Client: The target is a DUF433 domain-containing protein from Chloroflexota. The site is mostly helical, with adjoining loops and a little strand, and my binder is a nanobody.

Target sequence: MTLVIDVQPVPLETHKDGVVRIKGTRVTLDTVISAFLDGDTAEEIVEQYLSLELADVYAILGYYLKNRESVDKYLQKRQKQADKVRQENETHFPQSGLRERLLARQRDA

Starting nanobody: QVQLVESGGGLVQAGGSLRLSCAASGSIFRILKMGWYRQAPGKQRELVAAITFRGRTRYADSVKGRFTISRDNAKNTVYLQMNSLKPGDTAVYYCNLYVEYGDYLFRYWGQGTQVTVSS

Backbone model:
Amino acid sequence: MTLVIDVQPVPLETHKDGVVRIKGTRVTLDTVISAFLDGDTAEEIVEQYLSLELADVYAILGYYLKNRESVDKYLQKRQKQADKVRQENETHFPQSGLRERLLARQRDA
Amino acid sequence: QVQLVESGGGLVQAGGSLRLSCAASGSIFRILKMGWYRQAPGKQRELVAAITFRGRTRYADSVKGRFTISRDNAKNTVYLQMNSLKPGDTAVYYCNLYVEYGDYLFRYWGQGTQVTVSS
């Protein structure tokens, strides 16, 4: 009996809004990769997001490690959009000086 | 918009205890992770402890067994109980929040609170 090695697709879907999510869930690629870069293991990520399967998380992390440049570019674009959304919300409900202090502290990290 | 209010720092003798708190206010968000980082003069900011919304904790090796992180989800507040303090714990301690809003992730930092441990 011989092990058959099949091609297994990465469990990611690009939705109409351009957001990449884990297949069958509402969890974004941003969420999984951000947790991984903060030092979380795949097991720890699944404990946080009960809709995720452990095998899917490992497949996504493997995909990230093999495709860092393209995924990082995607995540950078996502961060720019997030910053724009946050800036728009702060314009309607301004918190004078707080955003500047947060940005300055991010550069220290 | 999120506002962070840190408190509980100060001067303490070695072997003493302090309890830091950080309360988040503003528009309601899903706070995925709350934590504490510290930065001593001339050093890089380092993770001290973090806690997720489901309660999983993580500690820097240098503080395990001495520090305990906890959160009160009803108050959007994270606490750091610091026991058996050492002069090496002297640093500015920063509250950190990882917040989900819609499909976006935001990271917020507090202004920092000084902890000074005298020998």
């Amino acid at each position: 009996m011989t092990l058959v090695i099949d091609v297994q697709p990465v469990p990611l879907e690009t939705h109409k809004d351009g957001v990449v999510r884990i297949k069958g869930t509402r969890v974004t690629l941003d969420t999984v990769i951000s947790a991984f870069l903060d030092g979380d293991t795949a097991e720890e990520i699944v404990e946080q997001y009960l809709s995720l399967e452990l095998a899917d998380v490992y497949a996504i992390l493997g995909y990230y490690l093999k495709n860092r440049e393209s995924v990082d570019k995607y995540l950078q674009k996502r961060q720019k959009q997030a910053d724009k959304v946050r800036q728009e919300n702060e314009t309607h409900f301004p918190q004078s000086g707080l955003r500047e202090r947060l940005l300055a502290r991010q550069r220290d990290a | 918009q999120v506002q962070l209010v840190e408190s509980g720092g100060g001067l303490v003798q070695a072997g003493g205890s302090l309890r830091l708190s950080c309360a988040a206010s503003g528009s309601i968000f899903r706070i995925l992770k709350m934590g504490w980082y510290r930065q001593a003069p001339g050093k890089q900011r380092e993770l001290v402890a973090a806690i997720t919304f489901r309660g999983r904790t993580r500690y820097a090796d240098s503080v395990k067994g001495r520090f305990t992180i906890s959160r009160d989800n009803a108050k959007n507040t994270v606490y750091l109980q610091m026991n058996s303090l050492k002069p090496g714990d002297t640093a500015v301690y920063y509250c950190n929040l990882y917040v989900e809003y819609g499909d976006y992730l935001f990271r917020y930092w507090g202004q920092g609170t000084q902890v000074t441990v005298s020998s």

Consultant: Every structure and change in binding we discuss is predicted, with nothing measured. Numbering runs sequentially along each chain, without an antibody scheme, and all mutations are in the binder. Each round is compared with the incumbent, the best design so far.

Client: The first round changes Y to L at position 104 in CDR3. The tyrosine lies against target R78, Q81, A82 and V85.

Consultant: This is expected to help, and it becomes the incumbent. Leucine keeps all those contacts but R78, and a shifted pose brings binder Q1, F53 and D103 against target N89, Y49 and V19, respectively. This helix face may prefer a wholly nonpolar side chain.

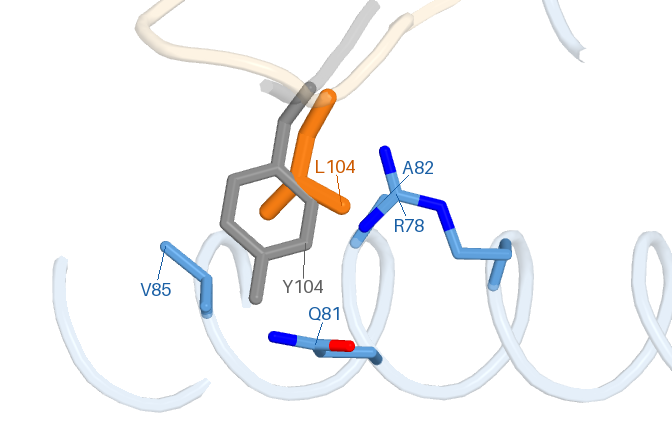
Y to L at position 104, with the old side chain gray, the new one orange, and target R78, Q81, A82 and V85 blue. In every panel, a dashed line is a polar contact in that particular model; the text counts only contacts that most of the models share.

Client: What about Y to G at position 98, L to V at position 104 and L to E at position 105 together? Y98 hydrogen bonds to target S34, L104 covers that helix, and L105 touches target D30.

Consultant: Expect a much weaker binder, so the incumbent stays. No reliable pose emerges. Glutamate might be repelled by target D30, but no single mutation can be blamed.

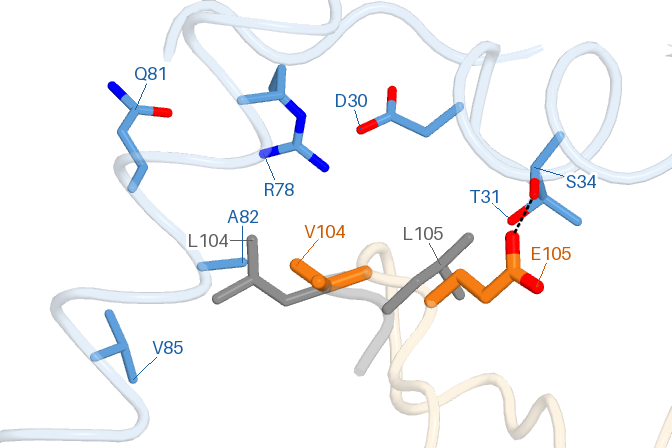
L to E at position 105 and L to V at position 104, with target D30, T31, S34, R78, Q81, A82 and V85.

Client: And D to E at position 103? The aspartate forms salt bridges with target R21 and R78, touches V19 and sits near D17.

Consultant: That is expected to hurt, so aspartate remains. Both salt bridges go, and the pose moves, losing the contacts binder Q1 and F53 had gained. The longer acid may fit poorly while still holding its charge near target D17.

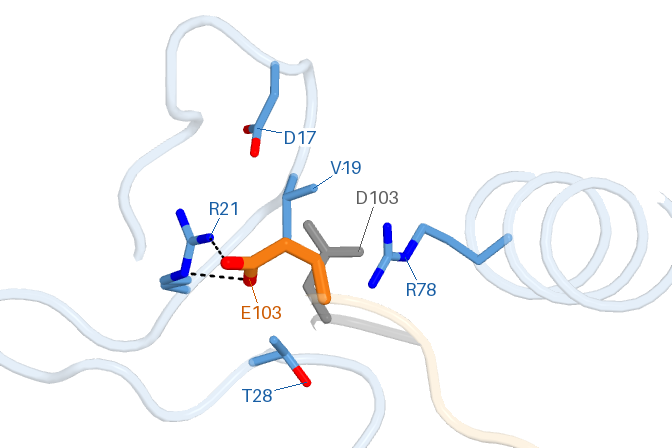
D to E at position 103, with target D17, V19, R21, T28 and R78.

Client: Suppose we combine E to T at position 100, D to S at position 103 and F to V at position 106? E100 grazes target T31, D103 has its salt bridges, and F106 rests on target A82, V85 and R86.

Consultant: Predicted binding is about level, and none is kept. T100 has no lasting contact, S103 hydrogen bonds to target R78, and V106 keeps phenylalanine's partners. Gains elsewhere, including binder Y101 reaching target V85 and N89, may offset the losses.

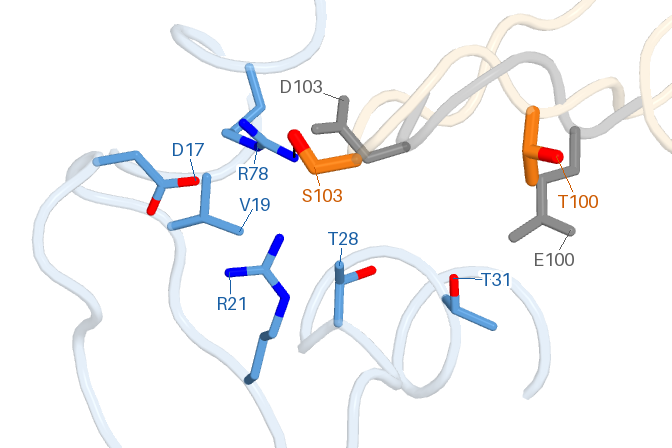
D to S at position 103 and E to T at position 100, with target D17, V19, R21, T28, T31 and R78.

Client: How does Y to K at position 108 fare? The ring leans on target R86.

Consultant: It is expected to hurt badly and is dropped. The binder cannot be placed with confidence. Plausibly, replacing a ring beside arginine with another positive charge trades packing for repulsion.

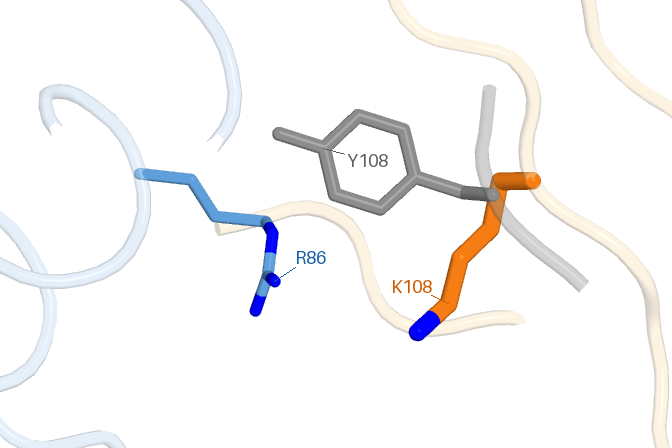
Y to K at position 108, with target R86.

Client: What about Y to L at position 98, where tyrosine both touches and hydrogen bonds to target S34?

Consultant: This is expected to be a much stronger binder, and it takes over as incumbent. Leucine only brushes S34, the pose adjusts, and binder Q1 leaves target N89. The contacts do not explain the gain, though less bulk might let CDR3 settle better.

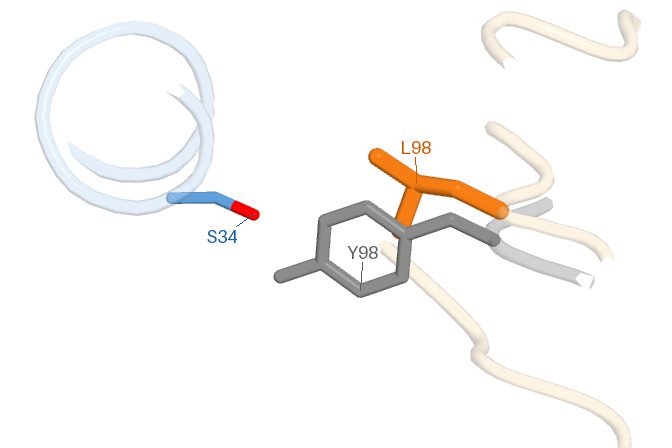
Y to L at position 98, with target S34.

Client: Next is L to I at position 104. Leucine now touches target Q81 and A82.

Consultant: Weaker binding is expected, so leucine stays. Isoleucine retains only A82, although binder R107 gains a hydrogen bond to target S34. Branching next to the backbone probably suits this helix face less well.

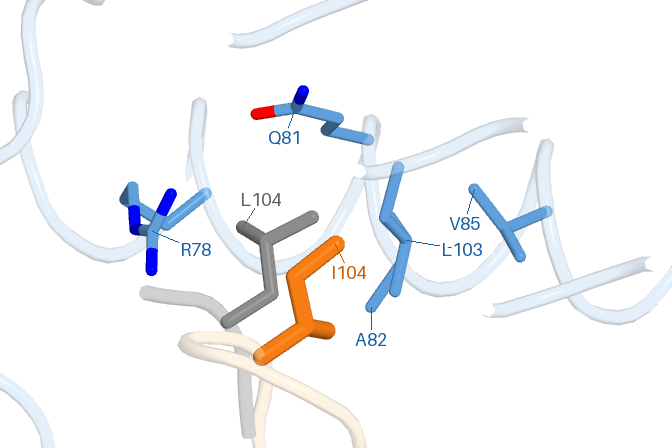
L to I at position 104, with the target's R78, Q81, A82, V85 and L103.

Client: And T to Q at position 52 in CDR2? Threonine touches and hydrogen bonds to target Q48.

Consultant: Little change is expected, and the incumbent holds. Glutamine keeps those contacts and adds a hydrogen bond to target D40 in a shifted pose. Ordering a longer side chain may cancel that benefit.

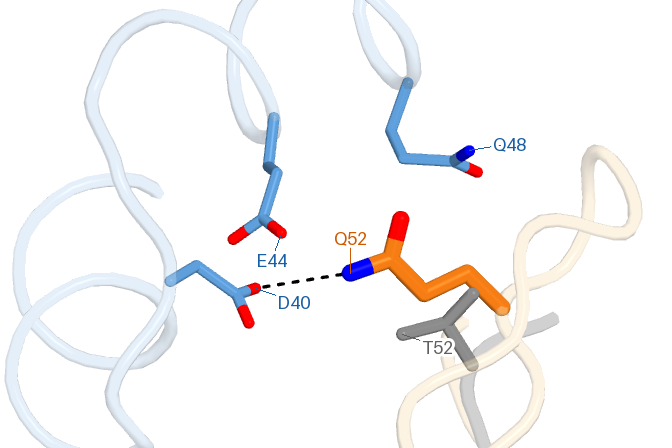
T to Q at position 52, with target D40, E44 and Q48.

Client: What happens with F to W at position 106, where the ring covers target A82, V85 and R86?

Consultant: It is expected to bind about as well, so phenylalanine stays. Tryptophan covers the same residues and hydrogen bonds to the A82 backbone, while a shift brings binder Y101 onto target V85. The patch seems adequately covered already.

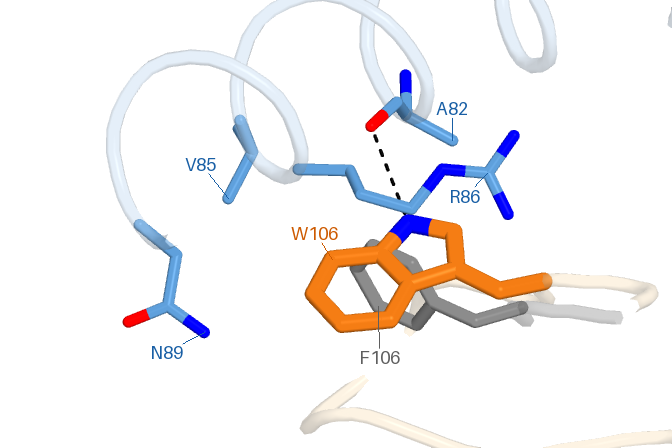
F to W at position 106, with target A82, V85, R86 and N89.

Client: How about D to G at position 103? Aspartate still pairs with target R21 and R78, beside V19 and D17.

Consultant: The prediction is essentially a tie, and aspartate is retained. The pose shifts, and glycine keeps only the backbone hydrogen bond to target R78. The salt bridges look dispensable, perhaps because repulsion from target D17 offsets them.

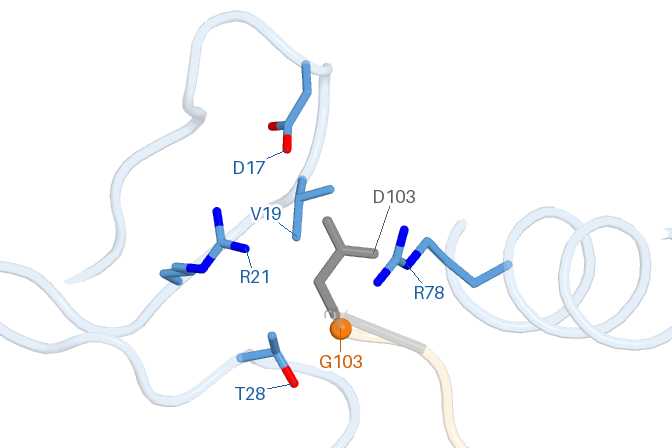
D to G at position 103, with target D17, V19, R21, T28 and R78.

Client: In CDR1, what of K to Q at position 33? Lysine forms salt bridges with target D38 and D40.

Consultant: A far weaker binder is expected, so the mutation is discarded. The nanobody adopts a different pose, with glutamine touching target L50 and hydrogen bonding to the backbones of Q48 and L50. Positive charge here likely anchors the binder on the acidic patch.

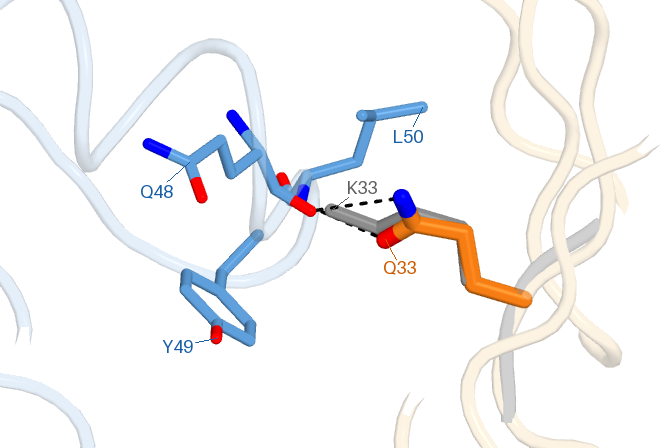
K to Q at position 33, with the old binder laid onto the new pose beside target Q48, Y49 and L50.

Client: And L to F at position 105, where leucine sits against target D30?

Consultant: That is expected to hurt greatly, and leucine remains. There is no trustworthy pose to inspect, but a rigid ring may be too large for the space.

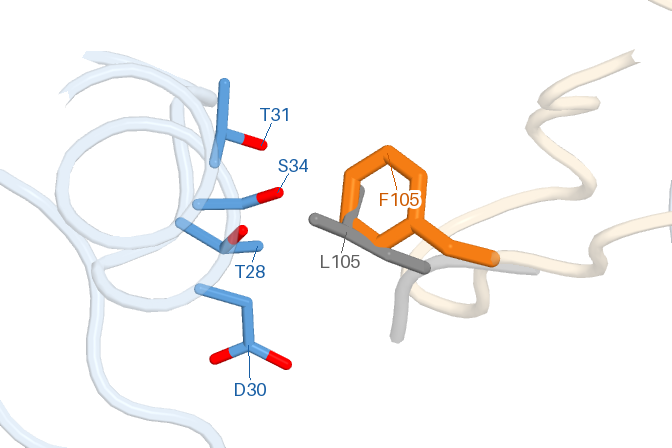
L to F at position 105, with target T28, D30, T31 and S34.

Client: What about R to V at position 56? Arginine forms salt bridges with target D40 and E44.

Consultant: It is expected to make little difference and is not carried forward. Valine touches target E47 as the pose moves. Binder T52 loses its hydrogen bond to target Q48, while binder R107 gains one to target S34. This charge appears optional, perhaps because other basic residues serve the same patch.

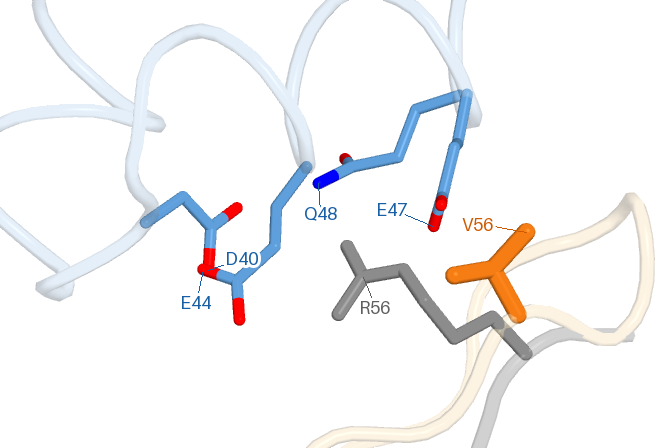
R to V at position 56, with target D40, E44, E47 and Q48.

Client: How does L to F at position 104 compare, given leucine's contacts with target Q81 and A82?

Consultant: Similar binding is expected, leaving the incumbent in place. The pose shifts and the ring also reaches target R78 and V85. Since a ring is tolerated, tyrosine's drawback may be its hydroxyl, although that comparison involves a different residue at position 98.

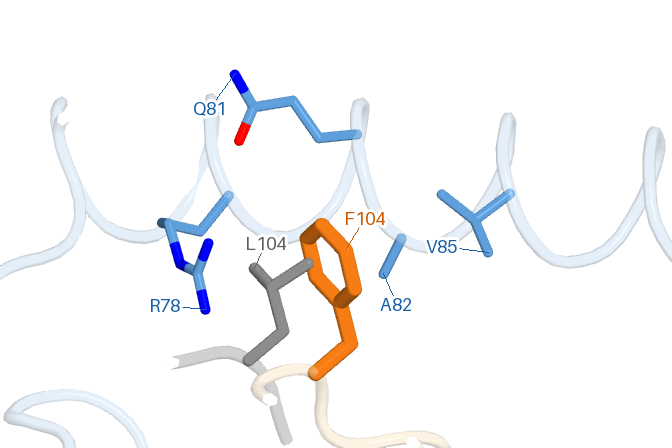
L to F at position 104, with target R78, Q81, A82 and V85.

Client: Consider F to G at position 29, K to R at position 33 and F to S at position 53. F29 has no stable target contact, K33 pairs with target D38 and D40, and F53 lies on target Q48 and Y49.

Consultant: Together they are expected to help, and all three enter the incumbent. In a shifted pose, R33 lies against target D38, forming a salt bridge and a hydrogen bond to its backbone. S53 hydrogen bonds to target Q48, and G29 remains unengaged. The new polar contacts may be responsible, but the contributions cannot be separated.

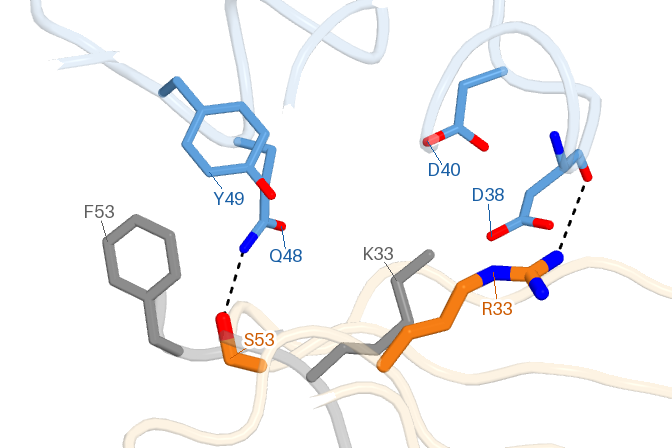
K to R at position 33 and F to S at position 53, with target D38, D40, Q48 and Y49.

Client: And R to S at position 30? The arginine has no persistent partner on the target.

Consultant: No real change is expected, so arginine stays. Serine finds no partner either, which suggests the position contributes little to the interface.

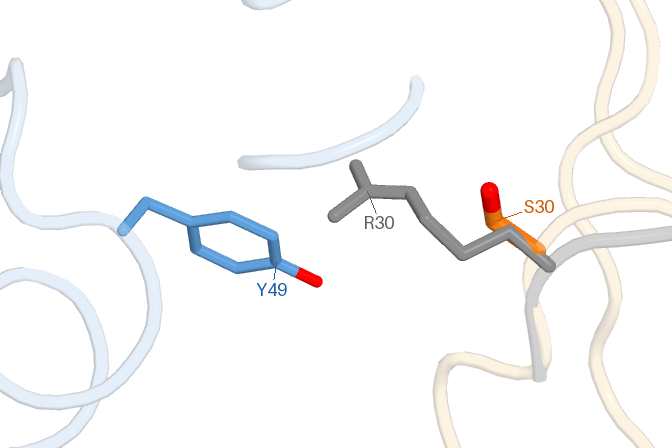
R to S at position 30, with target Y49.

Client: Which design comes out best overall?

Consultant: The one carrying F to G at position 29, K to R at position 33, F to S at position 53, Y to L at position 98 and Y to L at position 104. It is expected to be a much stronger binder than the start, and its interface is modelled with confidence.

Its sequence: QVQLVESGGGLVQAGGSLRLSCAASGSIGRILRMGWYRQAPGKQRELVAAITSRGRTRYADSVKGRFTISRDNAKNTVYLQMNSLKPGDTAVYYCNLLVEYGDLLFRYWGQGTQVTVSS

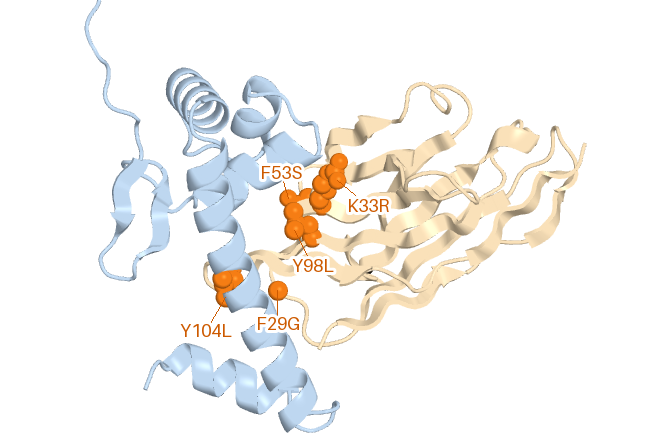
The whole final complex, with the target pale blue, the binder pale orange and side chains that differ from the start as orange spheres.

Client: So what does this target want from a binder?

Consultant: The predictions favor positive charge facing the acidic patch around target D38 and D40, especially at binder position 33. Binder R58 and R107 also form salt bridges there, though neither is varied. Small polar residues at binder positions 52 and 53 supply hydrogen bonds to target Q48.

In CDR3, they favor leucine over tyrosine at 98, leucine or phenylalanine at 104 against target Q81 and A82, leucine at 105 beside target D30, and tyrosine at 108 on target R86. Position 106 accepts hydrophobic side chains of different sizes, and positions 30, 52, 56 and 103 allow some variation.

They argue against losing the charge at 33, and against glutamate at 103, isoleucine at 104, phenylalanine at 105 and lysine at 108.